Designing a minibinder against a peptidoglycan-binding domain

A loop tryptophan, with a phenylalanine right beside it, is the most distinctive residue of this site on a peptidoglycan-binding domain-containing protein from Catenibacterium mitsuokai. Our binder is an 81-residue minibinder. All structures and binding outcomes here come from computation rather than measurement.

Target sequence: QSDAGLPVTGIIDWKVWMGLVSINWFKKTNAGDKMIVKIQQQLNADWSDIIGVGPCDGVVSRFTSYALIAALQAAEGIYTSFIGSIDKRNFGDQTVAKFPGVLKQGKNGSYVKYNKLVQYGLYLNGYDAGRFDGNFDSTTESMVASFQEFYALTGIGLVTSGEVNCA

Starting binder: SLKKYVDMAELESFVKNSKSISILHKFKEIIVEVMKLLNEEDREEMREVVRKVFELIGEGREEEAAKVLLDFIEEVDKRMQ

Computed backbone of the complex, before any changes:
């Protein structure tokens, strides 16, 4: 029996979250995806005081991964003032240490900003939770479980910090 | 039979009419369902096929990716009969 080492729980720990933001299957997408534009608009609305998030053009690229990591780090309190245009970001020891335990169904309140990032990451990996509002509902849980299952079966979807470093 | 999880003509039409993210979701859904039914030897082969499929999707070559996936599924379906 192959366990693949990743349980299918529907719960986000830092390892699952790192997998969600590792958007390395596209070199670059064409512009015009309305849901990607929405994600980019929400990132700007939530984080532009700290992060120079790029244009809302519907284009997924390696900078999309960098933006999600930077937003997580901002939510963790790693940045407290504007850091300018983002470059490559490492999912490093400080990011792990400040990660807010686990994210799961029903855990909202002060975690809504984290849950939004989960929902963006899910969409970018092909899992549409049907919302980007940070309500970690049963559909969000189901989509996390689907992501975990795909990784468990294929080994595709989690990356080392090297790939996140803009190889 | 693997054919209950994949309608070939429906997938080809879907790929022609959908955006890349929707196509990615559909491919992942099919891949998971097929992988669950395979023995470990076929799963290892399918992991290589999936890498190729994702390489093609990432290059905007979704119709070629669909053909690669469907050809493999048909081949394995014959092995299971």
């Amino acid at each position: 029996q192959s366990d693949a080492g990743l349980p299918v729980t529907g719960i986000i720990d830092w390892k699952v979250w790192m997998g969600l933001v590792s958007i390395n299957w596209f070199k670059k997408t064409n512009a015009g995806d309305k849901m990607i534009v929405k994600i980019q608009q929400q990132l700007n609305a939530d984080w532009s005081d700290i992060i120079g998030v790029g244009p809302c053009d519907g284009v997924v690229s390696r900078f999309t991964s960098y933006a999600l990591i930077a937003a997580l780090q901002a939510a963790e309190g790693i940045y407290t003032s504007f850091i300018g245009s983002i470059d490559k970001r490492n999912f490093g020891d400080q990011t792990v240490a400040k990660f807010p335990g686990v994210l799961k169904q029903g855990k909202n309140g002060s975690y809504v900003k984290y849950n939004k990032l989960v929902q963006y990451g899910l969409y970018l990996n092909g899992y549409d939770a049907g919302r980007f509002d940070g309500n970690f509902d049963s559909t969000t849980e189901s989509m996390v479980a689907s992501f975990q299952e795909f990784y468990a079966l294929t080994g595709i979807g989690l990356v080392t910090s090297g790939e996140v470093n803009c190889a | 039979s693997l054919k209950k999880y994949v309608d070939m003509a429906e997938l080809e039409s879907f790929v022609k009419n959908s955006k890349s993210i929707s196509i990615l979701h559909k491919f992942k859904e099919i891949i998971v369902e097929v992988m669950k039914l395979l023995n470990e030897e076929d799963r290892e082969e399918m992991r290589e096929v999936v890498r190729k499929v994702f390489e093609l999707i990432g290059e905007g070559r979704e119709e070629e990716a669909a053909k690669v996936l469907l050809d493999f599924i048909e081949e394995v379906d014959k092995r299971m009969q």

At the start, binder helix 2 lays I21 and L24 against the target's W25, and K28, I31 and V32 against the target's F150. From helix 3, binder F54 touches target F150 and I156. Each step makes its swaps in the parent sequence, the best design so far, and is compared with it.

Step 1 makes K19L, L24Y and M35F and is computed to be unfavorable. Binder loop position 19 still touches target D33. On helix 2, the new tyrosine keeps target W25 and N125, and the phenylalanine keeps L153 and T154. These unchanged partners do not explain the decline, and the parent stays.

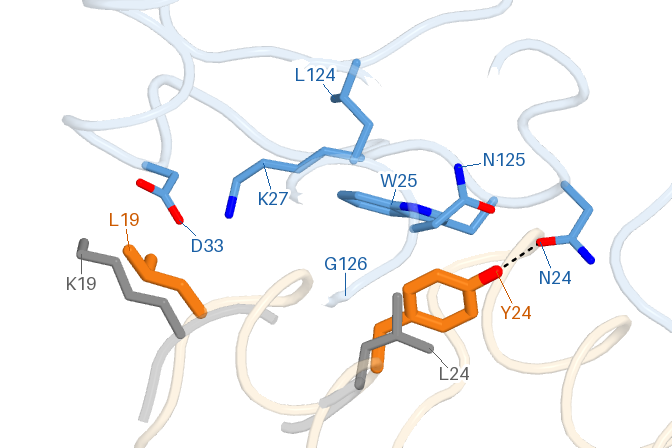
L24Y and K19L near target W25, D33 and N125, with old side chains gray, new ones orange and target residues blue. Each close-up shows one of several predicted models, with close polar atoms joined by dashes; some don't hold up in repeat predictions, and the text doesn't count them.

In step 2, K28V with K36R is computed to be unfavorable. Valine still meets target Y127 and F150 but cannot form lysine's hydrogen bond to the target's N125 backbone. Arginine, further along helix 2, preserves the salt bridge with target E149. Neither swap is isolated, and both are dropped.

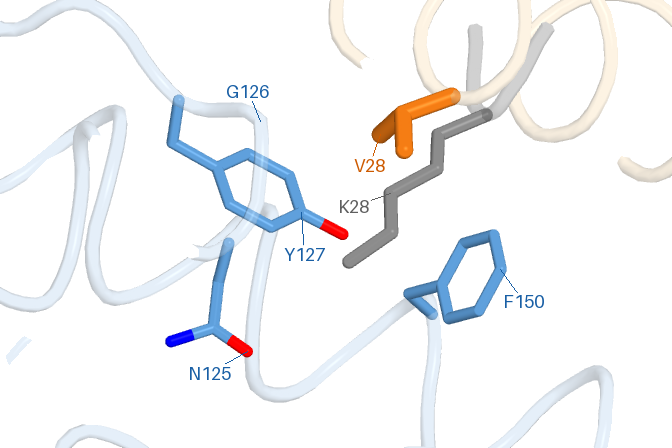
K28V beside target N125, Y127 and F150.

For step 3, I21Q, L24M and R47N, the computed result is unfavorable. Glutamine keeps target Y123 but loses W25 and F26, and methionine also leaves W25. On helix 3, the shorter asparagine gives up arginine's hydrogen bond to the target's L153 backbone. Poorer cover of the aromatic rings may contribute.

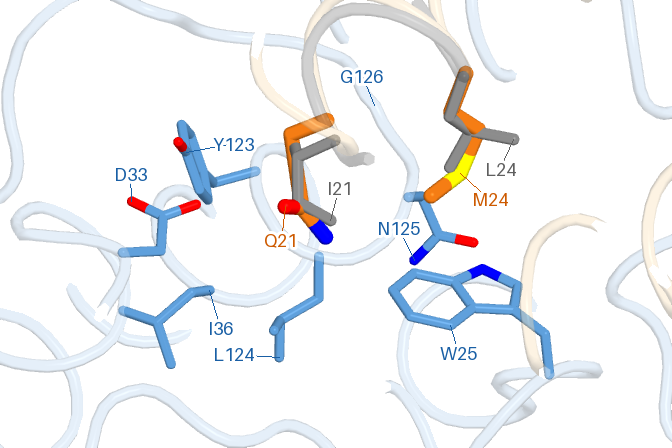
I21Q and L24M near target W25, Y123 and N125.

Step 4 combines V32L, V50M and I57Y, which are computed to be unfavorable. Leucine keeps target E149, F150 and L153, and methionine on helix 3 keeps I156. Tyrosine trades target W25 for F26, while binder F54 loses target F150. The added bulk may disturb the fit.

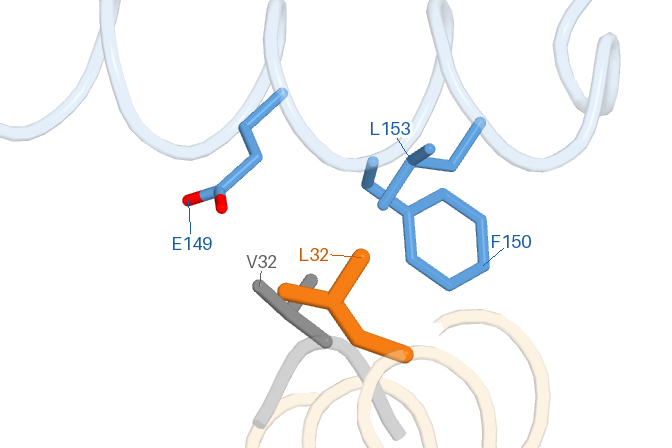
V32L against target E149, F150 and L153.

K28L, I31W and F54H, in step 5, are computed to be strongly unfavorable. Leucine loses the bond to target N125, and tryptophan still touches F150. The more polar histidine leaves target F150 and I156 for W25. All three positions originally meet F150, so disrupted hydrophobic packing there is a plausible cause.

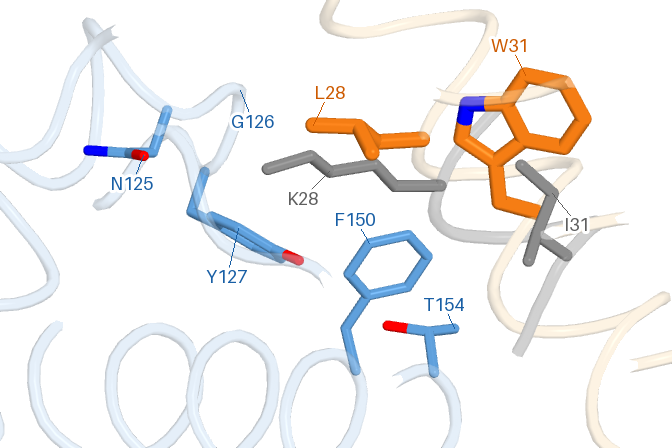
K28L and I31W near target N125, Y127 and F150.

Step 6 pairs K28I with V32D, and the pair is computed to be unfavorable. Isoleucine retains target Y127 and F150 without the N125 bond. Aspartate gives up valine's packing and puts a negative charge close to target E149, which probably repels it.

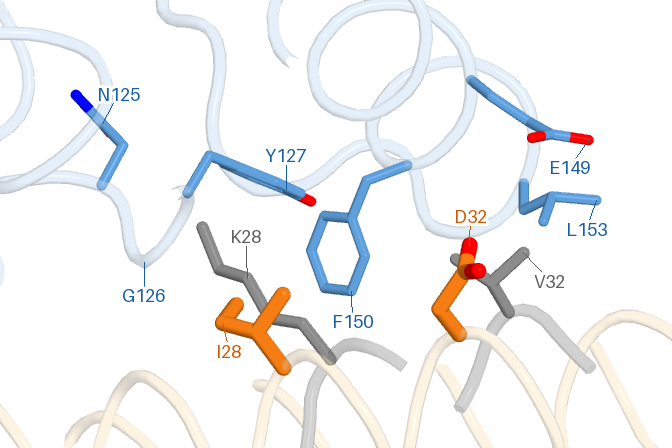
K28I and V32D near target Y127, E149 and F150.

With I21F, K28M and V50W, step 7 is computed to be strongly unfavorable. The old residues touch the target's aromatic rings and I156, but the variant cannot be placed reliably on the target, so there are no new contacts to interpret.

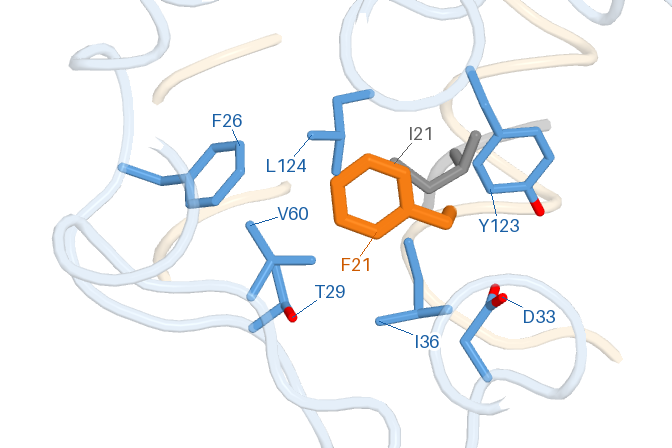
I21F with target F26, I36 and Y123.

Step 8 brings L24F, K28M and V32L, computed to be markedly unfavorable. Phenylalanine keeps target W25 and N125, methionine loses the N125 bond, and leucine loses L153. Binder I21 also slips off target Y123. These modest changes hardly explain so large a decline.

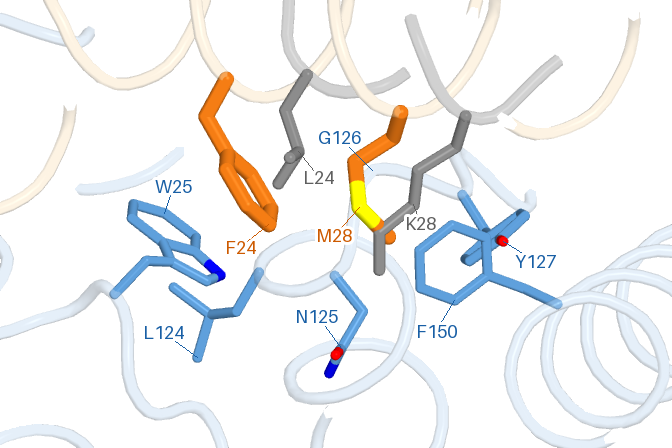
L24F and K28M near target W25, N125 and F150.

In step 9, I21F, K28W and G58F are computed to be about neutral. F21 leaves target W25 and F26 for a patch including I36, V60 and L124. Tryptophan, whose ring can donate a hydrogen bond, preserves the link to target N125, and F58 on helix 3 adds packing on target W25. Gains and losses may cancel, and the parent stays.

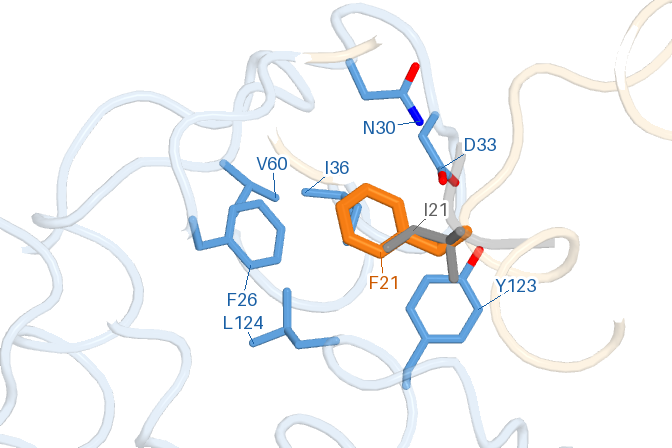
I21F among target I36, V60, Y123 and L124.

Step 10 makes S22K and H25G on helix 2 and is computed to be favorable. Serine has no stable partner, and lysine only grazes target Y123. Glycine gives up histidine's packing and backbone hydrogen bond at target G126, while binder R51 gains target I156. The contacts offer little explanation, though removing a side chain may let the helix settle differently. Both swaps enter the parent sequence.

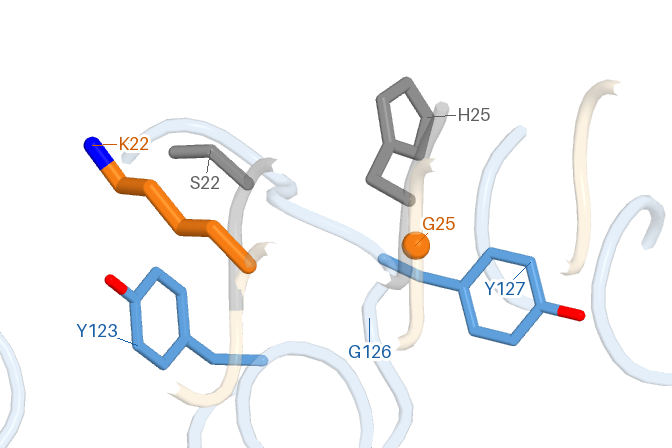
H25G and S22K near target Y123, G126 and Y127.

The swaps of step 11, I21Y, K28M and F54I, are computed to be unfavorable. Tyrosine leaves target F26 and reaches I36, V60 and the D33 backbone. Methionine gains target W25 but loses the N125 bond, and isoleucine keeps W25 and F150. No single cause stands out, and all three are dropped.

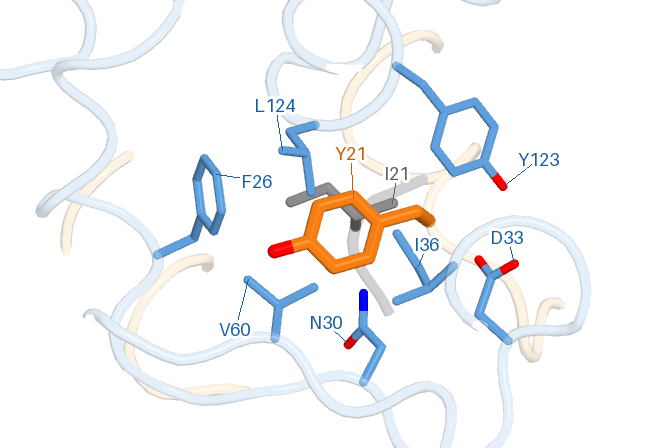
I21Y near target F26, D33, I36 and Y123.

Step 12, with K19Y, S20P and E59D, is computed to be favorable. Where lysine touches target N30, tyrosine lies on G32 and D33 and hydrogen bonds to the G32 backbone. Proline, well suited to the start of helix 2, packs on target F26 and T29, whereas serine only brushes D33. On helix 3, aspartate replaces an unpartnered glutamate and forms a salt bridge with target K27. A closer hold on this target loop probably helps, and all three are carried forward.

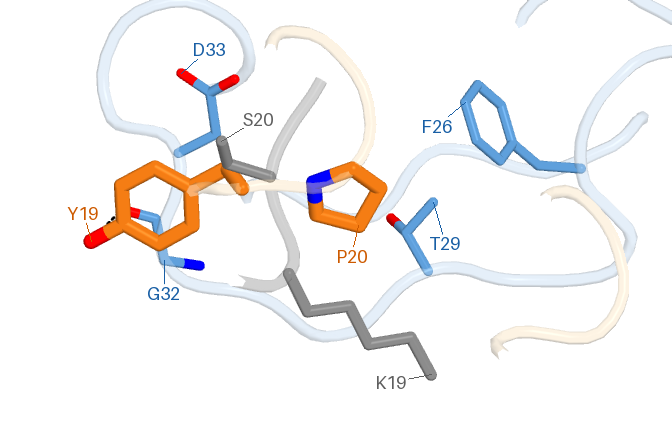
K19Y and S20P near target F26, T29, G32 and D33, with the old binder laid onto the new pose.

Y19S and K28A together, in step 13, are computed to be about neutral. Serine loses the bond to target G32, and alanine keeps only F150, while binder I21 gains target I36 and binder V50 gains F150. Neither lost hydrogen bond seems essential here, a warning against blaming earlier declines on position 28 alone. The parent stays.

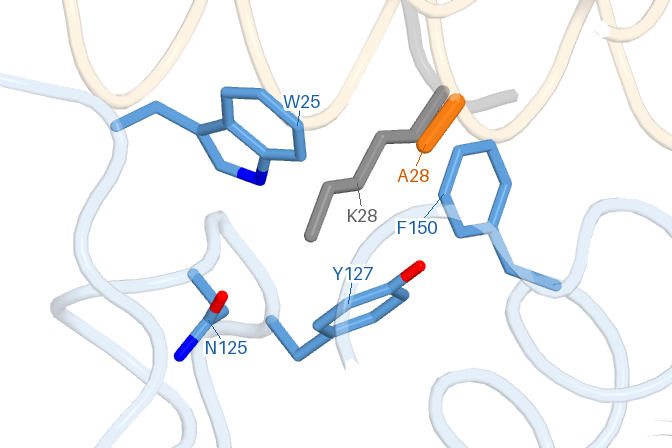
K28A near target W25, N125, Y127 and F150.

Step 14 introduces K22L and R43Y and is computed to be unfavorable. In the current parent, binder K22 forms a salt bridge with target D128, which leucine cannot make. Position 43, on helix 3, goes from grazing target L153 to having no stable partner. The lost charge pair is the likelier cause.

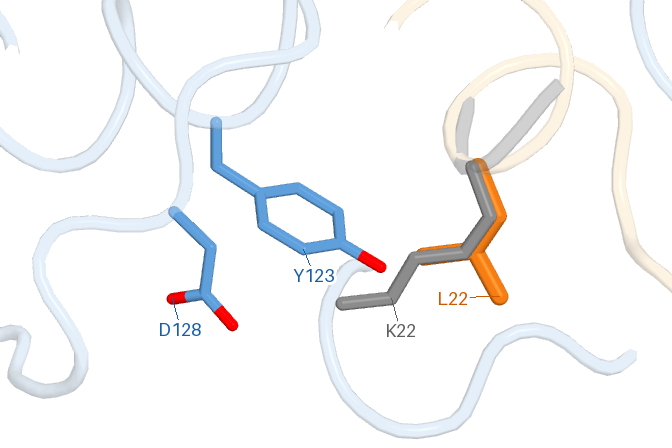
K22L beside target Y123 and D128.

In step 15, R47F with R51I is computed to be unfavorable. Phenylalanine loses the hydrogen bond to the target's L153 backbone and scarcely reaches T154, while isoleucine only brushes I156. This edge seems to suit long, flexible arginines, which can both pack and donate hydrogen bonds.

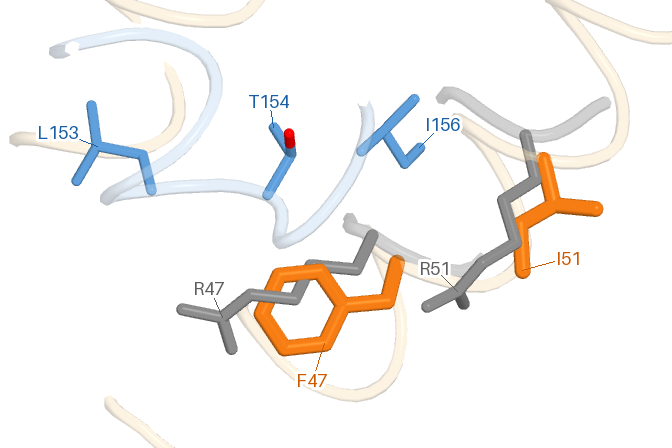
R47F and R51I near target L153, T154 and I156.

Step 16 makes I21R, L24N and D59E, a set computed to be strongly unfavorable. Arginine hydrogen bonds to target Y123 but leaves F26, asparagine loses leucine's packing on W25 and F26, and glutamate loses the salt bridge with K27. Binder K22 also parts from target D128. Polar groups at this hydrophobic patch and the lost charge pairs probably outweigh the new contacts.

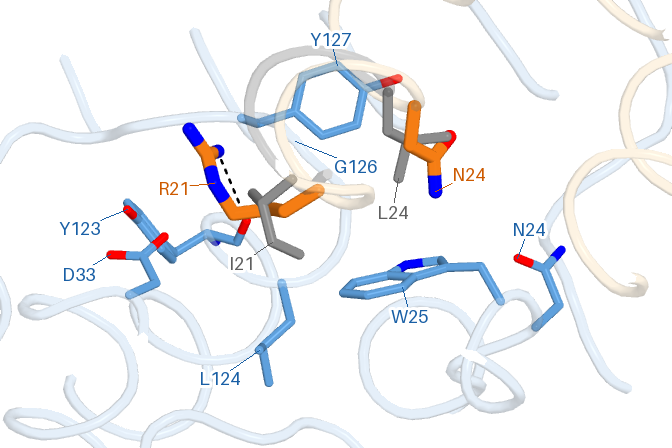
I21R and L24N near target W25, Y123 and L124.

The best design is the parent sequence from step 12, carrying K19Y, S20P, S22K, H25G and E59D. It is predicted to bind better than the start, with a confidently modelled interface.

Final binder: SLKKYVDMAELESFVKNSYPIKILGKFKEIIVEVMKLLNEEDREEMREVVRKVFELIGDGREEEAAKVLLDFIEEVDKRMQ

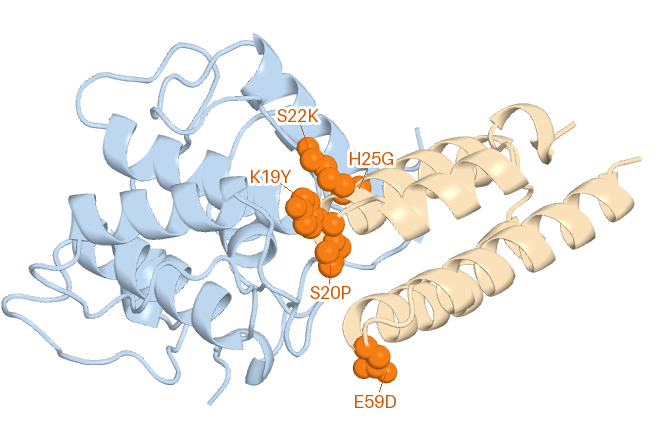
The final complex, with the target pale blue, the binder pale orange and side chains that differ from the start as orange spheres.

The predictions favor a hydrophobic center with polar partners around it, although grouped swaps leave individual contributions uncertain. Binder I21 and L24 cover the target's W25, F26 and Y123 patch, while I31, V32, M35, V50 and F54 cover F150, L153 and I156. Around them, the favored design has proline at 20, glycine at 25, lysines at 22 and 36 facing target D128 and E149, aspartate at 59 facing target K27, and arginines at 47 and 51. Positions 19 and 28 make useful-looking contacts but appear more tolerant. The predictions argue against polar residues at 21, 24 or 54, extra bulk at 24, 32 or 50, and a negative charge beside target E149.